# Side-chain replacements in a minibinder against a YdhG-like protein

The starting design is a 71-residue helical minibinder that lays its third helix across the strands of its target, a YdhG-like domain-containing protein from the Terrabacteria group.

Target: MDKVFDRLRAILDPYLDALVVTVDGPGNFYLNTADVASNGRPRAFGGVQTKKNYVSYHLMPVYENPDLLRDISPKLRARMQGKSCFNFKTVDEDLFAQLADLTGRGYSDFEMQGKLSNG

Starting design: QILKIIEEFLRLLNPEEREEFYEQLEQYLKENGEEEDEEELEESILNIIEDVYWEHNGGEAFEKAYKRLIQ

Folding the sequences together gives this model.
Amino acid sequence: MDKVFDRLRAILDPYLDALVVTVDGPGNFYLNTADVASNGRPRAFGGVQTKKNYVSYHLMPVYENPDLLRDISPKLRARMQGKSCFNFKTVDEDLFAQLADLTGRGYSDFEMQGKLSNG
Amino acid sequence: QILKIIEEFLRLLNPEEREEFYEQLEQYLKENGEEEDEEELEESILNIIEDVYWEHNGGEAFEKAYKRLIQ
Repeated sequence: MDKVFDRLRAILDPYLDALVVTVDGPGNFYLNTADVASNGRPRAFGGVQTKKNYVSYHLMPVYENPDLLRDISPKLRARMQGKSCFNFKTVDEDLFAQLADLTGRGYSDFEMQGKLSNG
Repeated sequence: QILKIIEEFLRLLNPEEREEFYEQLEQYLKENGEEEDEEELEESILNIIEDVYWEHNGGEAFEKAYKRLIQ
């Protein structure tokens, strides 16, 4: 689980300068944008959480814009739970590369929609 | 203890969030539920409700709620 967490967490490295780290602890890492969502709370971007039997990778852009999921592989889609979570028990280099690509597209979508900053 | 945490998060969800939780839970059970023992199922339910809460409330609010519930 630690290796899976570390590899998934590393996907977020390119975005740390532009986003707000809200949780950074053992098996828990979460990011918000600087924007405020319509419910008055900081807008979530994503996170990684180690759970008992798997590690979850959370990506809010795909929750807010499901069209980002249109072209993801069937294998990556099979790892989804709900609308924004991808669950992994082991390191899968191909799937993690696809997830990194999806994360970049999600970041760009938030940027185009003005969701990265409050002004 | 897990069941109590589930109950507390369920009460924190508004009606829209509870509906989404039921949706995600149903999908999960179709794909996985028959092969898990009771403890694994309870953990999975907790994970789903936590994810729904995070999706609507953000990471900071989630962490604060979670810490209060497990103390």

At the centre, binder W54 rests against target Y30, A44, G46, H58 and M60, while binder D51 forms a salt bridge with target K51. Helix 2 meets target Y63 and the K83 loop, and helix 4 reaches target V23. Every structure and binding verdict here comes from computation rather than experiment. Each trial modifies the incumbent, the best design so far.

## Trial 1: E31K+I48L

Scored against the incumbent, E31K+I48L is predicted to bind about equally. Binder position 31, in helix 2, has no lasting target contact with either charge. In helix 3, L48 leans on target Q81, which isoleucine only grazes, with no evident benefit. Neither replacement is kept.

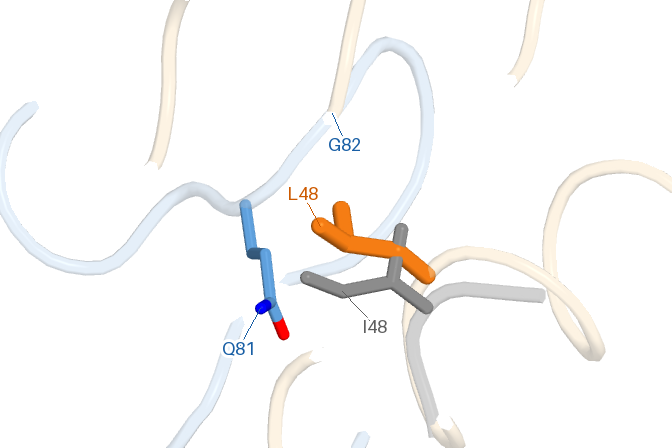
Binder I48L beside target Q81 and G82, with the old side chain gray, the new one orange and target residues blue. In every panel, a dashed line is a polar contact in that particular model; the text goes by what most predictions agree on, which may be fewer bonds.

## Trial 2: E23S+E55D

Should E23S+E55D be adopted, the target is expected to be held more weakly. Binder E23 pairs with target K83, while binder E55 lies against target M60 and Y63 and hydrogen-bonds to S84. The variant cannot be placed reliably, so blaming lost charge pairing or shorter reach is inference. The incumbent stays.

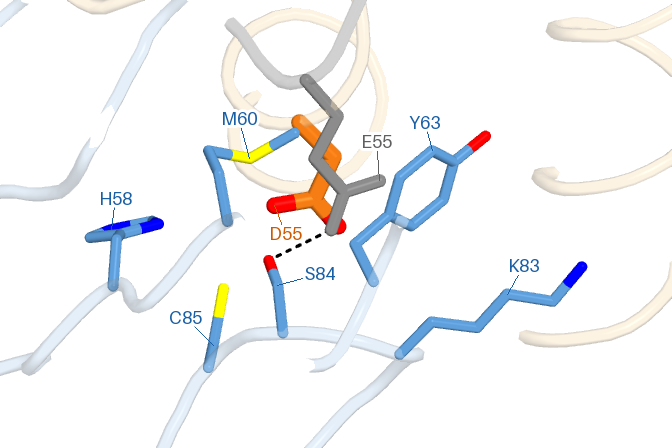
Binder E55D near target M60, Y63, K83 and S84.

## Trial 3: D51Y+G59S

The predicted outcome of D51Y+G59S is a loss of binding. Besides its salt bridge, binder D51 fits against target H58 and C85, where tyrosine may be too bulky. G59, in helix 4, only brushes the target. No dependable complex emerges to separate the two effects, and both replacements are dropped.

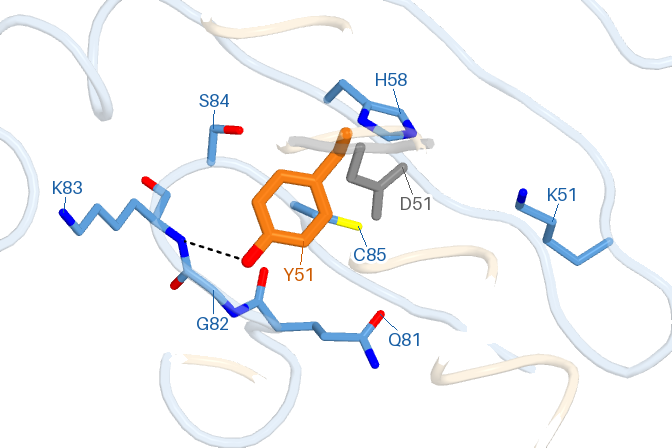
Binder D51Y among target K51, H58 and C85.

## Trial 4: E43D+E50D

Versus the incumbent, E43D+E50D is modelled to bind about equally well. In helix 3, shortening residue 43 loosens its contact with target K52. Residue 50 goes from skimming target Q49 to a salt bridge with K51, and binder W54 adds target F45 and L59. These changes may cancel, and the incumbent stays.

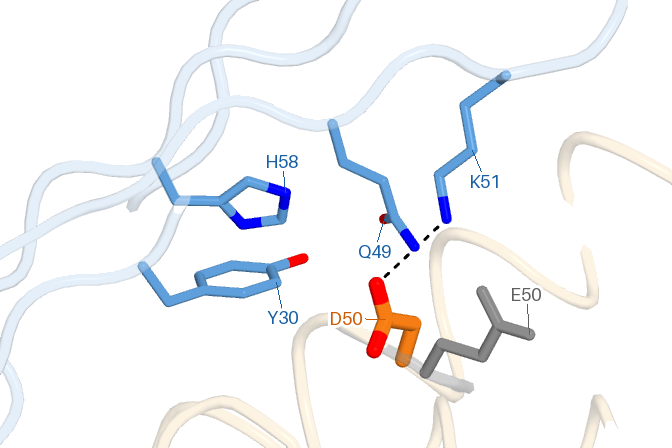
Binder E50D beside target Q49 and K51.

## Trial 5: E50M+D51E

Computed against the incumbent, E50M+D51E is negative for binding. It removes a charge near target Q49 and lengthens the acid that pairs with target K51. The longer side chain might fit poorly beside target H58 and C85, but the variant's placement is too uncertain to tell. Neither replacement is retained.

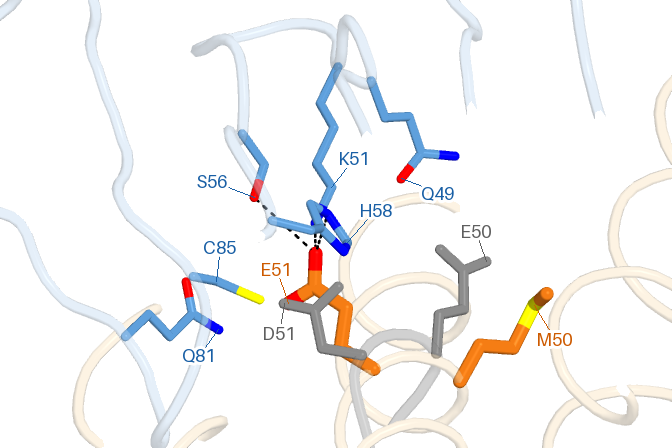
Binder D51E and E50M near target Q49, K51, H58 and C85.

## Trial 6: N47L+W54V

Predicted binding with N47L+W54V worsens. Binder N47 hydrogen-bonds to target Y54, which a leucine side chain cannot do, and valine offers much less surface than W54 to the patch around target H58 and M60. Either loss could explain why no clear binding mode appears. The pair is discarded.

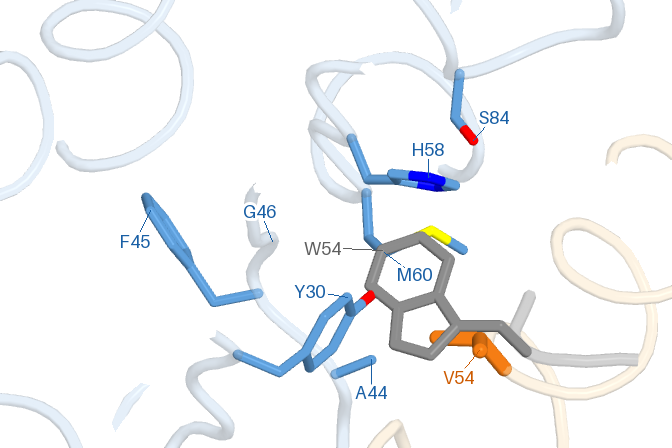
Binder W54V over target Y30, A44, G46, H58 and M60.

## Trial 7: E40D+N47E+E55K

The E40D+N47E+E55K variant is judged comparable to the incumbent in predicted binding. Binder residue 40 loses a faint contact with target N53. E47 keeps the hydrogen bond to target Y54 and trades target K51 for Q81. K55 gives up target S84 but still lies along M60 and Y63, now reaching E64.

Tolerance of this charge reversal suggests that binder position 55 does not need an acid. The incumbent remains.

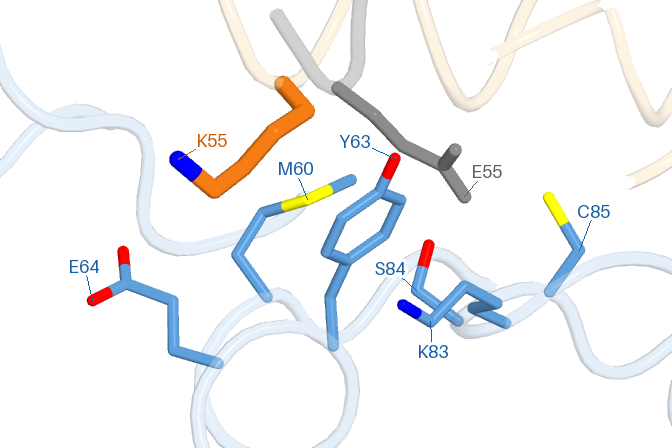
Binder E55K beside target M60, Y63, E64 and S84.

## Trial 8: E20K+E39A

Adopting E20K+E39A is predicted to loosen the hold on the target. Binder E20 hydrogen-bonds to target Y63 and touches K83, while binder E39 pairs with target K52. Placing a positive charge near one lysine and removing the other's partner plausibly hurts, though there is no trustworthy structure to check. Both replacements are dropped.

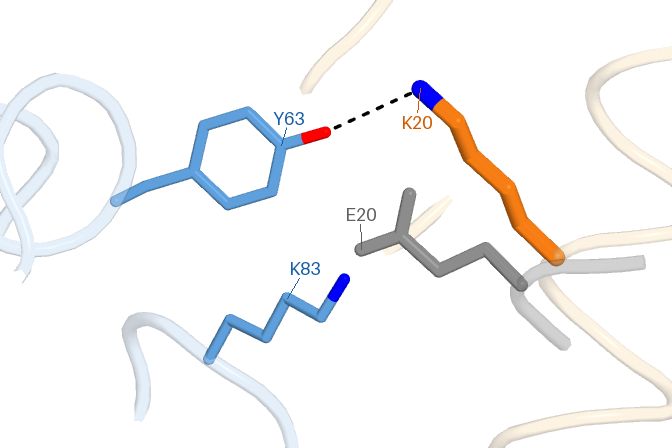
Binder E20K near target Y63 and K83.

## Trial 9: E20Y+N47Q

E20Y+N47Q brings a computed loss of binding. Tyrosine replaces the acid beside target Y63 and K83, and glutamine lengthens the amide that meets target K51 and Y54. Either could upset the polar contacts, but the bound arrangement is unresolved. The starting design is still the incumbent.

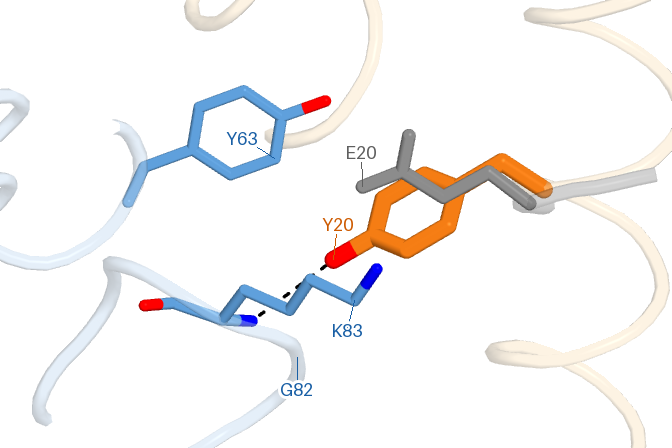
Binder E20Y beside target Y63, G82 and K83.

## Trial 10: S44N+D51N+E63M

Versus the incumbent, S44N+D51N+E63M is predicted to bind better. In helix 3, N44 hydrogen-bonds to target Y54 and Q81, where serine has no stable contact. Binder N51 exchanges the salt bridge to target K51 for a hydrogen bond to H58, staying against C85. In helix 4, M63 keeps target V23 and spreads onto N28 and Y30.

Amides both donate and accept hydrogen bonds, which may suit this polar surface, but no single replacement can take the credit. All three are carried forward.

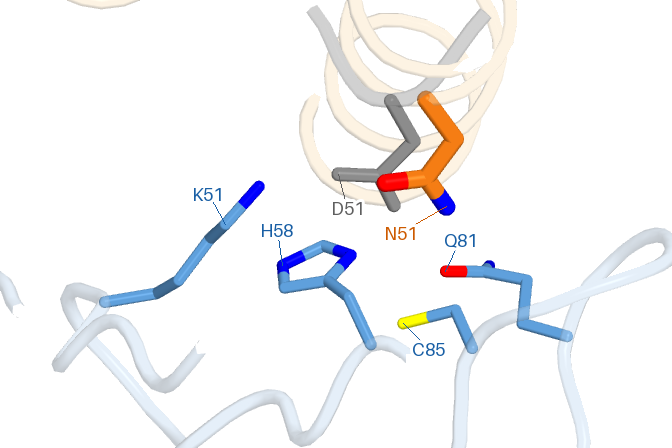
Binder D51N among target K51, H58, Q81 and C85.

## Trial 11: Q24D+G59I

The computed result for Q24D+G59I is positive for binding. Both original residues only skim the target. D24, in helix 2, now sits against target G82 and forms a salt bridge with K83, while binder E20 loses its own bridge to that lysine. I59 settles onto target T22, Y30 and A44, probably filling space that glycine leaves empty. The pair joins the incumbent.

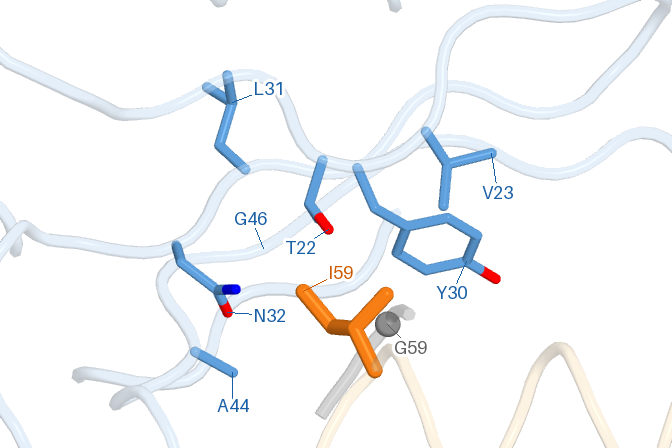
Binder G59I near target T22, Y30 and A44.

## Trial 12: N47D+E55N

Modelled binding with N47D+E55N worsens sharply. Binder N47 hydrogen-bonds to target K51 and Q81. D47 loses Q81 but forms a salt bridge with target K51 and a hydrogen bond with Y54. Binder N55 keeps most of the glutamate's contacts.

Those local changes hardly explain the drop. Elsewhere, however, binder D24 and E39 lose their salt bridges to target K83 and K52, which may matter more. The incumbent stays.

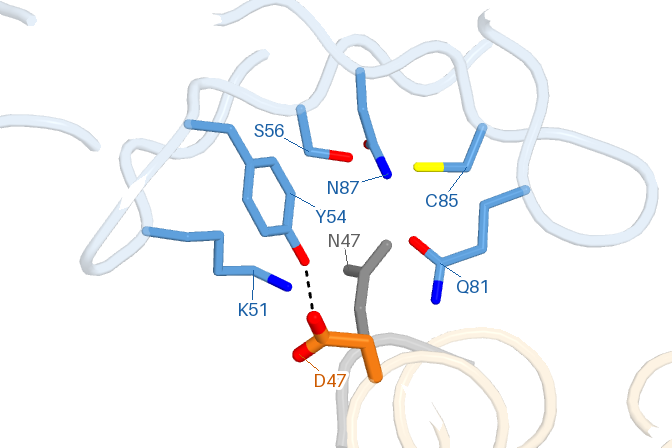
Binder N47D among target K51, Y54 and Q81.

## Trial 13: W54F+E55N

Compared with the incumbent, W54F+E55N is judged better in predicted binding. Binder F54 gives up the tryptophan's hydrogen bond to target H58, yet stays against A44, H58 and M60 and adds Y30, G46 and L59. N55 leaves target M60 but keeps Y63 and the hydrogen bond to S84. Binder N47 also gains hydrogen bonds to target S56 and N87.

The smaller side chains may let helix 3 seat more snugly, and both are kept. Since E55N also appears in trial 12, N47D is the likelier culprit there.

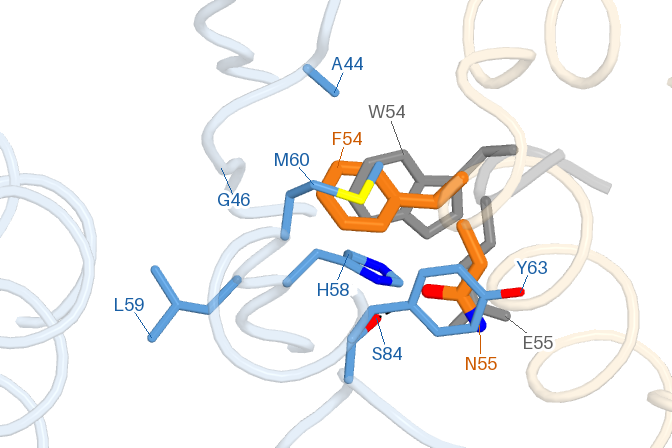
Binder W54F and E55N beside target A44, H58, M60, Y63 and S84.

## Trial 14: N55F+N57A

With N55F+N57A, the target is expected to be held far more weakly. Phenylalanine cannot reproduce the hydrogen bond from binder N55 to target S84. In the following loop, alanine removes an amide that touches target R41 and bonds to the A44 backbone. These are plausible causes only, as the variant finds no convincing position. Neither replacement is kept.

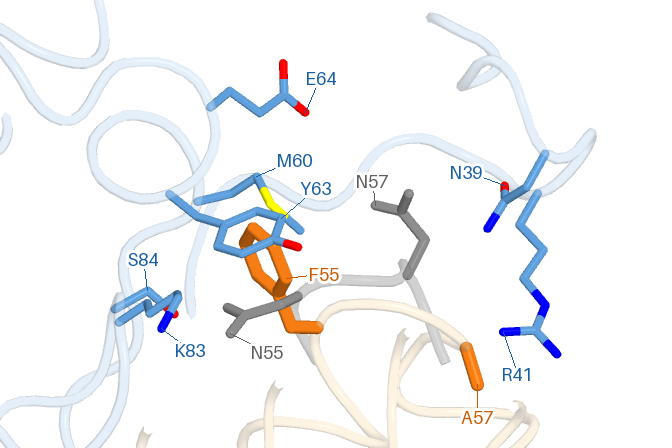
Binder N55F and N57A, laid onto the earlier design's pose, near target R41, Y63 and S84.

## Trial 15: I2T+N47D+K64E

The outcome of I2T+N47D+K64E is a large predicted loss of binding. Binder positions 2 and 64 make no persistent target contact before or after. N47 hydrogen-bonds to target K51, S56, Q81 and N87, whereas D47 merely grazes K51, K52 and Y54, and the binder shifts. Aspartate lacks the amide's donor group, which probably undoes this network. The variant is set aside.

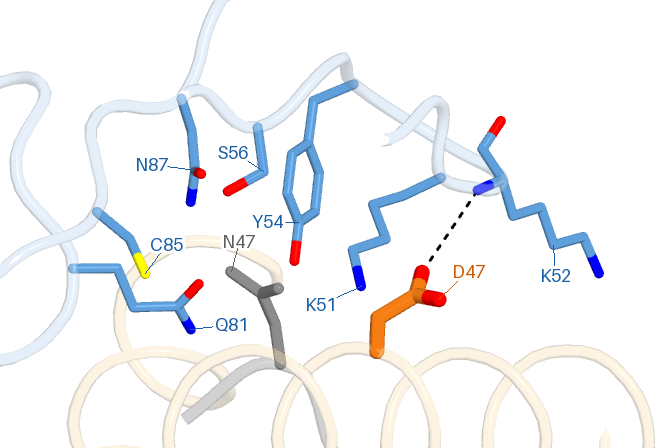
Binder N47D with target K51, Y54, S56, Q81 and N87.

## Trial 16: N47D+Y66K

Versus the incumbent, N47D+Y66K is computed to bind far worse. D47 touches target K51 and hydrogen-bonds to Y54, but the asparagine's network is gone. Binder K66 brushes target Q49, where tyrosine has no regular contact. The binder shifts again, and its E43 loses hydrogen bonds to the backbone of target K52 and N53. N47D is the recurring suspect, although never tested alone. The incumbent stands.

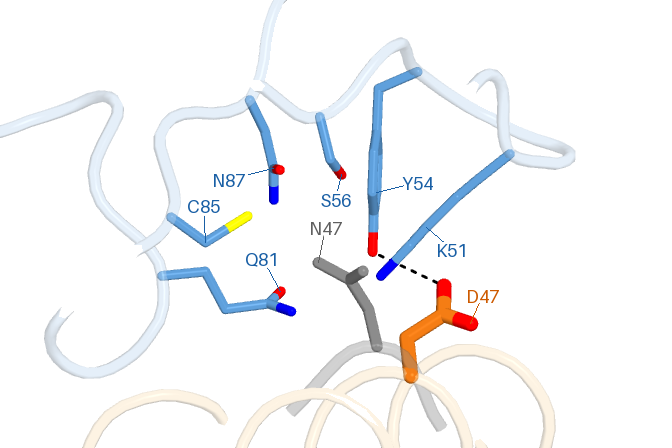
Binder N47D near target K51, Y54, S56 and N87.

## Trial 17: E20K+M63A

Computed against the incumbent, E20K+M63A is strongly negative for binding. Lysine replaces the acid beside target Y63 and K83, and alanine trims the side chain covering target V23 and N28. Charge repulsion would also fit trial 8, but without a reliable complex it cannot be separated from lost packing. Both replacements are rejected.

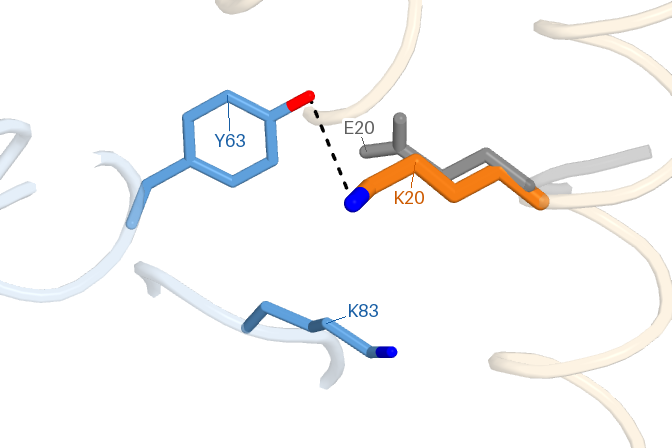
Binder E20K beside target Y63 and K83.

## The final design and what the target wants

The best design carries Q24D+S44N+D51N+W54F+E55N+G59I+E63M. It is predicted to bind far better than the start, with a confidently modelled interface.

Final design: QILKIIEEFLRLLNPEEREEFYEDLEQYLKENGEEEDEEELEENILNIIENVYFNHNGIEAFMKAYKRLIQ

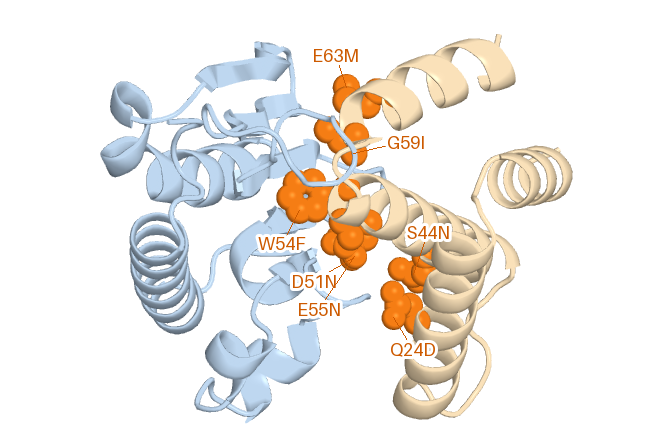
The final complex, with the target pale blue, the binder pale orange and side chains that differ from the start as orange spheres.

The predictions favor an aromatic anchor at binder position 54, with phenylalanine covering the patch around target Y30, H58 and M60. Nonpolar I59 and M63 extend that coverage toward target V23.

Along helix 3, they favor asparagines: N44 for target Y54 and Q81, N47 for target K51, S56, Q81 and N87, N51 for target H58 and S84, and N55 for target S84. Acids suit the surrounding lysines, with binder E20, E23 and D24 near target K83, E39 and E43 near target K52, and E50 at target K51.

The clearest things to avoid in the binder are aspartate at 47 and lysine at 20. Valine at 54, tyrosine or glutamate at 51, and removing the amides at 55 and 57 together also accompany predicted losses. Because every trial combines replacements, these preferences for individual positions remain inferences.